# A nanobody against an NTF2 family protein

The target is a nuclear transport factor 2 (NTF2) family protein from Sphaerisporangium, and the sequence used may represent a single domain. The site spans strands, a helix and loops, with aromatic and aliphatic side chains lying alongside charged ones.

Target sequence: MDVIERYFQVAQRQDHEGVAACFSEDGVVVDEGRAYRGRPEIQGWREATAGTWTYTVTVLDTEHLGGQEYKAHTLVRGDFPGGEVKLTFRFTLRDGLIARLHIGEQP

The binder is a nanobody (VHH), numbered sequentially along its chain and not by an antibody scheme.

Starting nanobody: DVQLVESGGGLVQPGGSLRLSCAASGDVSSINVLGWYRQAPGKQRELVATISNSGGLNYADSVKGRFTISRDNAKNTVYLQMNSLRPEDTAVYYCNAMKFYLRGPPILYWGQGTLVTVSS

Modelled complex:
């Protein structure tokens, strides 16, 4: 199982430590311009209950962008206004782990 | 930053129609949901209709079958076609844009509002 598949599996199970373990030790998540650096911060990002919504994430397809770059197109459904949105997850891999994950449209 | 500018409000008789427009500008590529809310005097602001970047639509029960939300992606403009208007539709209508965050609170942007009055 590649690490991108594992990321979505453990995220769906709310295995926050498992999500952090998908990243390199110096890995980073960028979620709407805010960066979480290193496994402890990434785990904290997953453990946060700051959202007001309950939702699920479905991977629609994954695309190899070249090199170690991958993009997953997802559909998020939940109890937020509109009920569903498309989000893009862009992964940069290094040594079989995630070095960088950018969520949402890049500037 | 996202700016929202509404237009199309006014005075209309019961049974009439209006079309509201909301032009979005600024950092619009990150917007996941566009929509309309309304607030009548003495009431809380309520959702009227939304359209997501997936094409998903949502309507308040009170407006289903009478109101239609649509958008023009090239113009970053969302529309609300309001038909069979009733006096209880009288409200200030606000355009809303939402940036959705997976693990954080969403960011909401609001227009200044446009008044719709349905009266004889």
């Amino acid at each position: 199982m590649d690490v991108i598949e594992r990321y979505f599996q453990v995220a769906q199970r709310q295995d926050h430590e498992g999500v952090a373990a998908c990243f390199s030790e110096d890995g980073v998540v960028v979620d709407e311009g805010r960066a979480y650096r290193g496994r402890p911060e990434i785990q904290g990002w997953r453990e946060a209950t700051a959202g007001t919504w309950t939702y699920t994430v479905t991977v629609l397809d994954t695309e190899h962008l070249g090199g170690q770059e991958y993009k997953a197109h997802t559909l998020v459904r939940g109890d937020f206004p509109g009920g569903e949105v498309k989000l893009t997850f862009r992964f940069t891999l290094r040594d079989g782990l995630i070095a960088r994950l950018h969520i949402g449209e890049q500037p | 930053d996202v700016q929202l500018v509404e237009s199309g409000g006014g005075l209309v008789q019961p049974g009439g129609s209006l079309r509201l427009s909301c032009a979005a500008s600024g950092d619009v590529s990150s917007i996941n949901v566009l929509g309309w809310y309304r607030q009548a005097p003495g009431k809380q602001r309520e959702l009227v209709a939304t359209i997501s970047n997936s094409g998903g639509l949502n309507y308040a029960d009170s407006v289903k079958g009478r109101f239609t939300i649509s958008r023009d992606n090239a113009k970053n403009t969302v529309y609300l076609q309001m038909n069979s208007l009733r006096p209880e539709d009288t409200a200030v209508y606000y355009c809303n844009a939402m940036k959705f965050y997976l693990r954080g609170p969403p960011i909401l942007y609001w227009g200044q509002g446009t008044l719709v009055t349905v009266s004889s």

All structures and binding effects described here are computed, and however plausible, none is measured. Each mutant carries one mutation in the nanobody and is compared with the parent sequence, meaning the best design up to that point.

## CDR3 and the target's helix and strands

The mutation p.Arg103Gly removes a CDR3 side chain that lies against the target's Trp45 and Arg46. The arginine hydrogen-bonds to the Arg46 backbone, but also brings two positive charges close together. The mutant is a better predicted binder and becomes the parent sequence. Nanobody Gly103 and Leu102 both gain backbone hydrogen bonds to target Asp31. These bonds, with relief from charge repulsion, probably outweigh the lost packing.

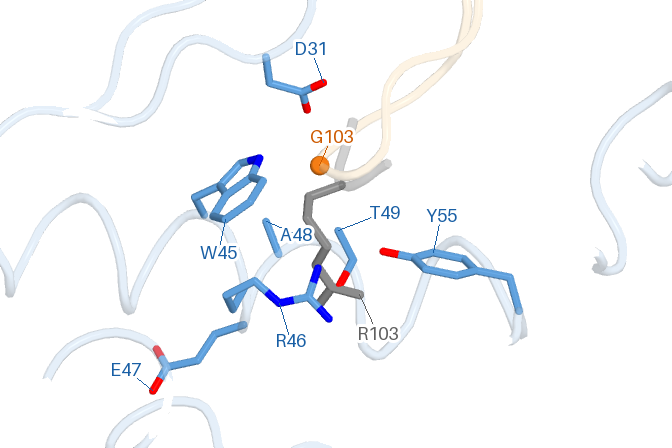
The p.Arg103Gly site near target Asp31, Trp45 and Arg46, with the old side chain in gray, the new one in orange and target residues in blue. Here and below, any dashes link polar atoms that lie close in one sampled model; the description keeps to bonds found in a majority of the models.

Next door, p.Gly104Glu replaces a glycine whose backbone hydrogen-bonds to target Trp53. Predicted binding is weaker, so glycine stays. The glutamate forms a salt bridge with target Arg34 and a hydrogen bond to target Tyr36, but the Trp53 bond is gone. The loop may depend on glycine's backbone freedom more than it profits from new polar contacts.

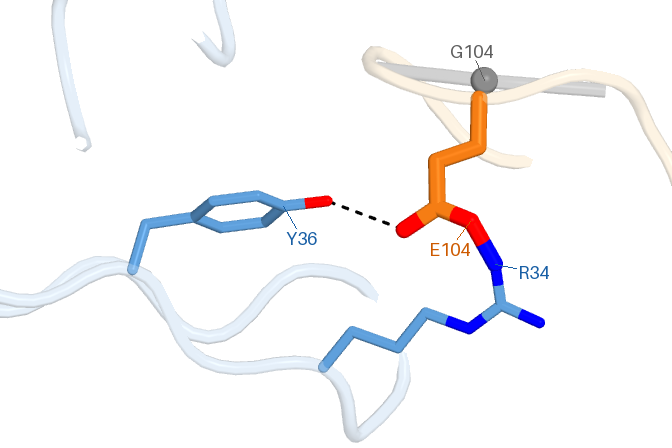
The p.Gly104Glu mutation beside target Arg34 and Tyr36.

Nanobody Phe100 sits among the target's Val76, Phe80, Val85 and Leu87, and p.Phe100Trp enlarges its ring. This mutant is a far poorer predicted binder and is dropped. Tryptophan reaches target Trp53 and Tyr55 but leaves Leu87, while nanobody Leu102 loses its backbone bonds to target Asp31 and Tyr55. The larger ring appears to displace the neighbouring loop.

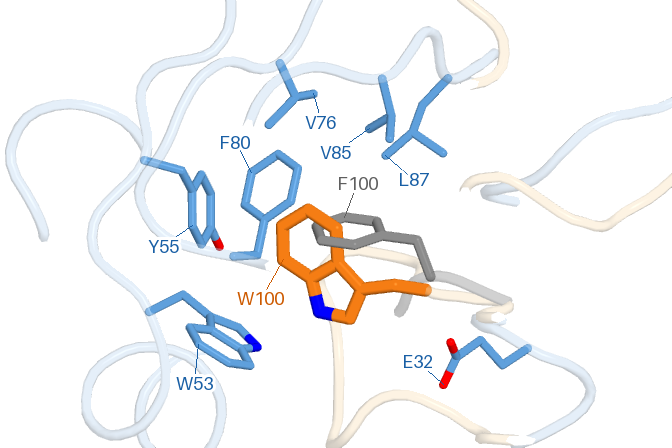
The p.Phe100Trp mutation among target Trp53, Tyr55, Val76, Phe80, Val85 and Leu87.

With p.Phe100Gly, the side chain filling that hydrophobic pocket is removed altogether. Predicted binding is much weaker, and phenylalanine is retained. The mutant cannot be placed on the target with confidence, so its contacts are unknown, but the result suggests that the ring anchors the interface.

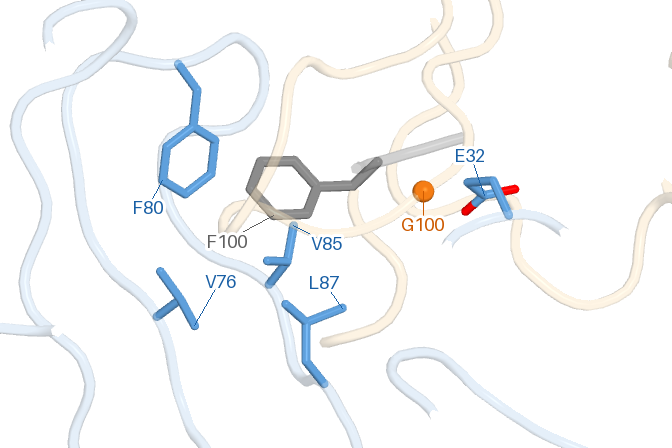
Position 100 in p.Phe100Gly, with target Val76, Phe80, Val85 and Leu87.

The mutation p.Tyr101His alters a residue that rests on target Asp31, Glu32 and Arg34 and hydrogen-bonds to the Glu32 backbone. Predicted binding is essentially unchanged, and the parent sequence keeps tyrosine. Histidine still covers Glu32 and Arg34, although the other contacts lapse, as does the bond from nanobody Gly104 to target Trp53. A smaller polar ring seems adequate on this charged surface.

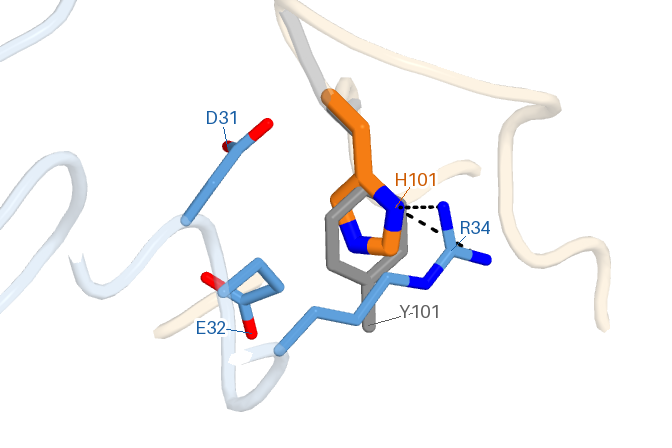
The p.Tyr101His mutation against target Asp31, Glu32 and Arg34.

## CDR2 beside target Glu84

In CDR2, p.Gly56Arg adds a long, positive side chain where glycine only grazes target Glu84. Predicted binding is stronger, and the arginine is carried forward. It lies along Glu84 and forms a salt bridge with it, while nanobody Asn58 gains a hydrogen bond to the backbone of target Gly82. Pairing with the acid apparently outweighs the nearby like charge of target Arg77.

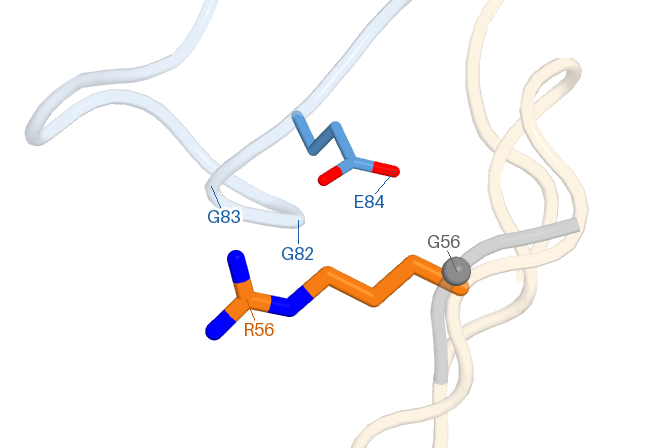
The p.Gly56Arg mutation near target Gly82, Gly83 and Glu84.

## CDR3 and CDR1 around the hydrophobic pocket

Nanobody Pro105 makes only glancing contact with target Arg34, Thr52 and Trp53. Its replacement, p.Pro105Asn, makes no appreciable difference to predicted binding and is not adopted. Asparagine likewise just brushes Arg34 and Thr52, and nanobody Phe100 picks up contact with target Tyr55. The position is probably too peripheral for this exchange to matter.

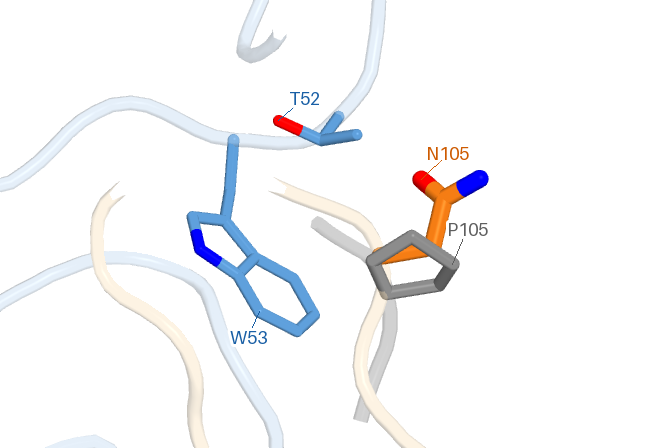
The p.Pro105Asn mutation near target Thr52 and Trp53.

In CDR1, p.Val33Tyr puts an aromatic ring in place of a valine that rests on target Gly82. The result is a much poorer predicted binder, so valine remains. Tyrosine lies on target Pro81 instead, and nanobody Tyr101 loses its bond to the backbone of target Glu32. These modest changes do not account for so large an effect, though the ring may be too bulky for a close approach to the target loop.

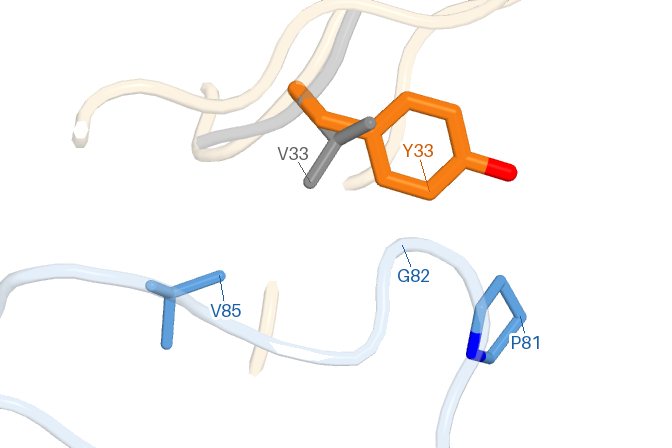
The p.Val33Tyr mutation beside target Pro81, Gly82 and Val85.

The adjacent mutation p.Asn32Ser shortens a side chain that touches target Val85. Predicted binding holds about level, and the parent sequence is unaltered. Serine keeps the Val85 contact, suggesting that the asparagine amide contributes little. Nanobody Phe100 loses touch with target Trp53, and Tyr101 loses its bond to target Glu32, at no evident net cost.

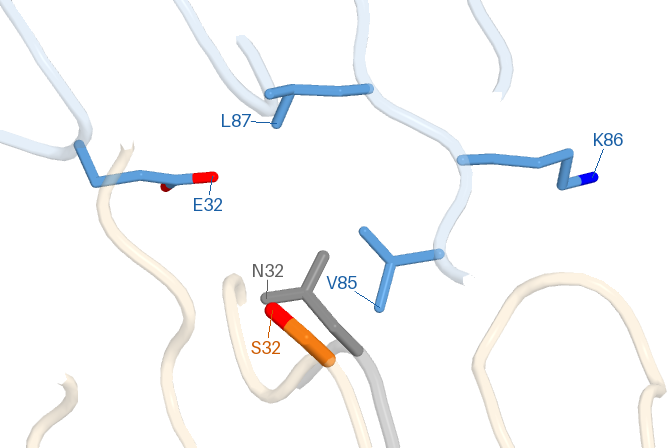
The p.Asn32Ser mutation near target Glu32, Val85 and Leu87.

At this stage nanobody Phe100 contacts target Trp53, Val76, Phe80, Val85 and Leu87, and p.Phe100Thr substitutes a short, branched residue. Predicted binding is far weaker, and the mutant is discarded. Threonine reaches only Phe80, presumably leaving much of the pocket empty. Together with the glycine and tryptophan mutants, this implies a pocket closely matched to a phenyl ring.

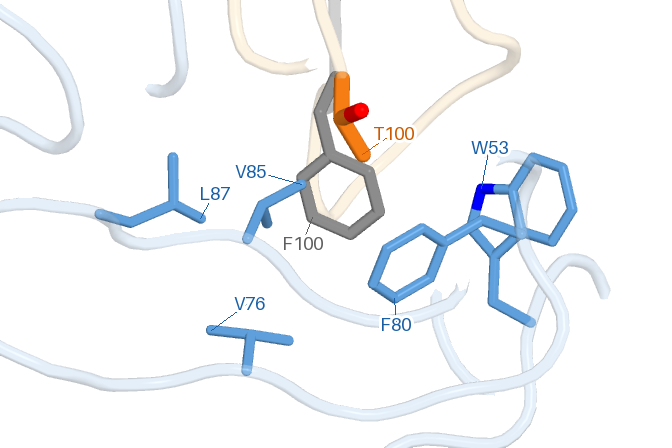
The p.Phe100Thr mutation among target Trp53, Val76, Phe80, Val85 and Leu87.

## CDR2 and CDR1 along the Glu84 to Leu87 strand

Nanobody Ser54 hydrogen-bonds to target Glu84 and fits against both Glu84 and Lys86. Lengthening it with p.Ser54Asn gives a poorer predicted binder, and serine is kept. Asparagine makes the same contacts, so these do not explain the result. Farther away, nanobody Leu102 loses a backbone bond to target Thr49, which could reflect a small shift of the whole binder.

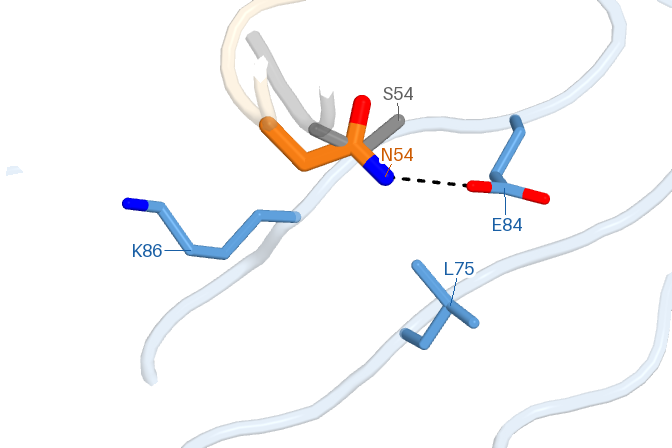
The p.Ser54Asn mutation near target Leu75, Glu84 and Lys86.

The mutation p.Asn32His introduces an imidazole ring where asparagine meets only target Val85. This mutant is a better predicted binder and takes over as the parent sequence. Histidine keeps Val85, extends to target Leu87, and both touches and hydrogen-bonds to target Glu32, although nanobody Lys99 and Tyr101 give up contacts with that glutamate. A flat, polar ring seems to span the hydrophobic and acidic surfaces in a way that neither asparagine nor serine does.

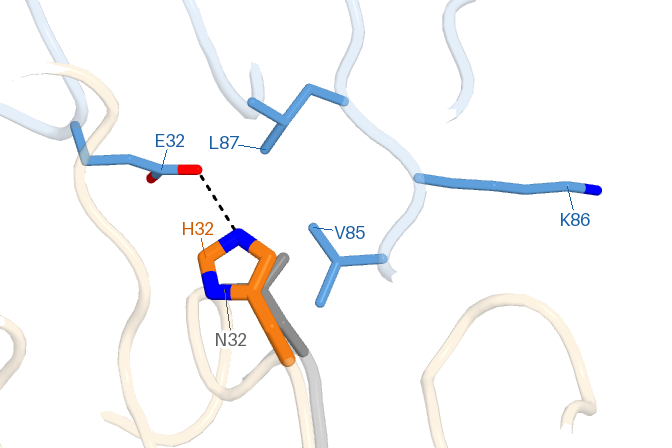
The p.Asn32His mutation between target Glu32, Val85 and Leu87.

## The Gly82 loop, the helix and the strand edge

With p.Thr50Lys, a long, charged side chain replaces a CDR2 threonine that scarcely reaches target Gly82. Predicted binding is weaker, so threonine stays. Lysine makes no closer contact, and nanobody Asn58 loses its bond to the Gly82 backbone. The lysine may crowd its neighbours while finding no partner for its charge, but the contacts leave the cause uncertain.

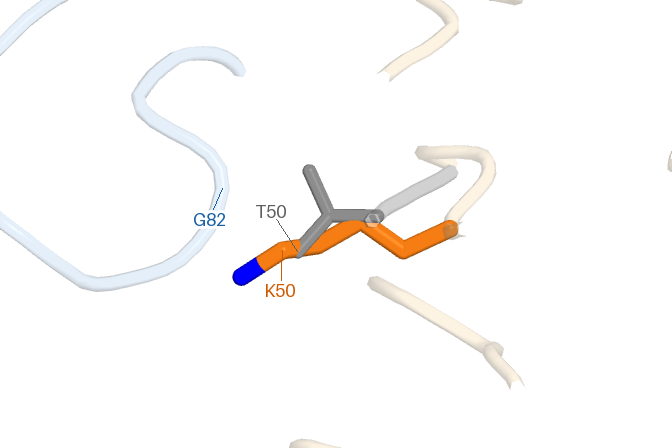
The p.Thr50Lys mutation near target Gly82.

The mutation p.Gly103Arg restores the starting residue in place of the glycine whose backbone bonds to target Asp31. The revertant is a poorer predicted binder, and glycine is retained. Arginine returns to target Trp45 and Arg46, regaining its backbone bond to Arg46 along with the opposing positive charge. This supports the inference that repulsion and the missing Asp31 bond cost more than the packing provides.

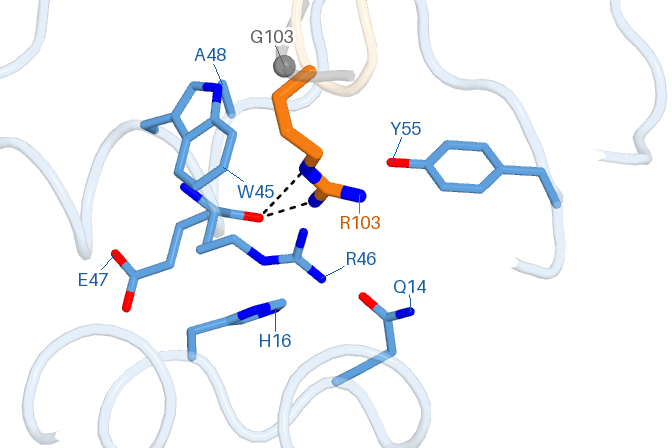
The p.Gly103Arg mutation beside target Trp45 and Arg46.

In p.Ser54Thr, a methyl group is added to the serine that bonds to target Glu84 and touches Lys86. The mutant and the parent sequence are comparable predicted binders, and serine remains. Threonine preserves those contacts and adds one with target Val85. Given the asparagine result, a compact hydroxyl side chain appears to suit this position.

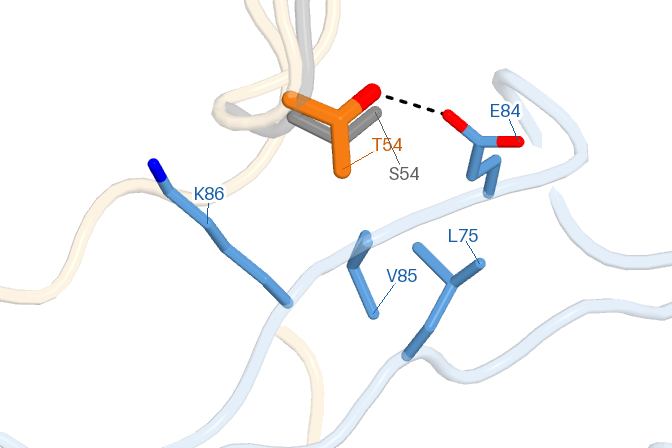
The p.Ser54Thr mutation along target Glu84, Val85 and Lys86.

The mutation p.Asn58Asp exchanges an amide, hydrogen-bonded to the backbone of target Gly82, for a carboxylate. Predicted binding shows no clear change, and the mutation is not carried forward. Aspartate, which cannot donate such a bond, merely skims Gly82, and nanobody Val33 also loses contact there. The Asn58 bond therefore seems dispensable, making it an unlikely sole explanation for the effects at positions 50 and 56.

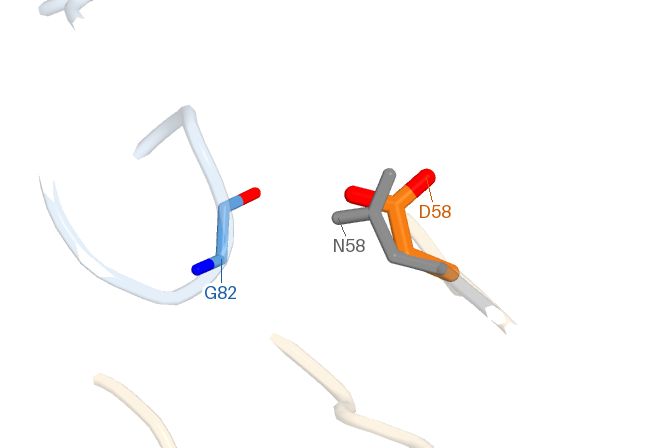
The p.Asn58Asp mutation near target Gly82.

## The assembled interface

The best design is p.Asn32His/p.Gly56Arg/p.Arg103Gly. It is a far better predicted binder than the starting nanobody, and its interface is modelled with confidence. In this model Arg56 still lies against target Glu84, though the earlier salt bridge is not evident.

Final nanobody: DVQLVESGGGLVQPGGSLRLSCAASGDVSSIHVLGWYRQAPGKQRELVATISNSGRLNYADSVKGRFTISRDNAKNTVYLQMNSLRPEDTAVYYCNAMKFYLGGPPILYWGQGTLVTVSS

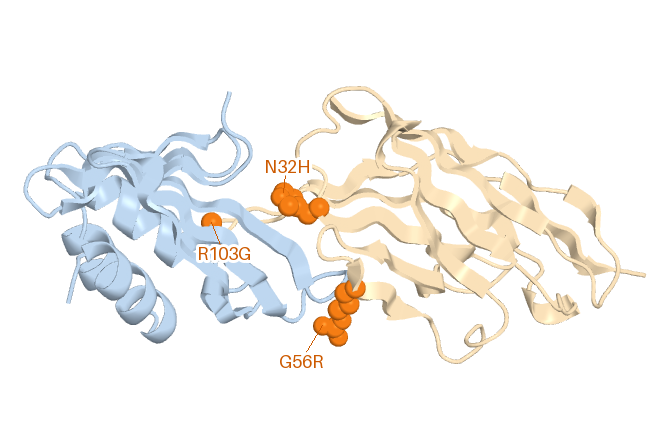
The whole final complex, with the target in pale blue, the nanobody in pale orange and the side chains that differ from the start as orange spheres.

## What the target asks of a binder

The predictions favor an interface centred on nanobody Phe100, in the pocket formed by target Trp53, Tyr55, Val76, Phe80, Val85 and Leu87. Nanobody Leu102, never mutated here, adds hydrophobic contact with target Trp45, Tyr55, Leu87, Phe89 and Ile103. Glycine is preferred at nanobody positions 103 and 104, and the backbone of Leu102 and Gly103 bonds to target Asp31.

Around this core, the models favor histidine at nanobody position 32 to bridge target Glu32 and the hydrophobic strand residues, and a compact valine at 33. Facing target Glu84, they favor serine or threonine at 54 and arginine at 56. Positions 58, 101 and 105 tolerate the one alternative tried at each.

The predictions argue most strongly against resizing Phe100 or placing a bulky ring at 33. They also disfavor an arginine at 103 next to target Arg46, lysine at 50, asparagine at 54 and glutamate at 104, even though that glutamate forms a salt bridge.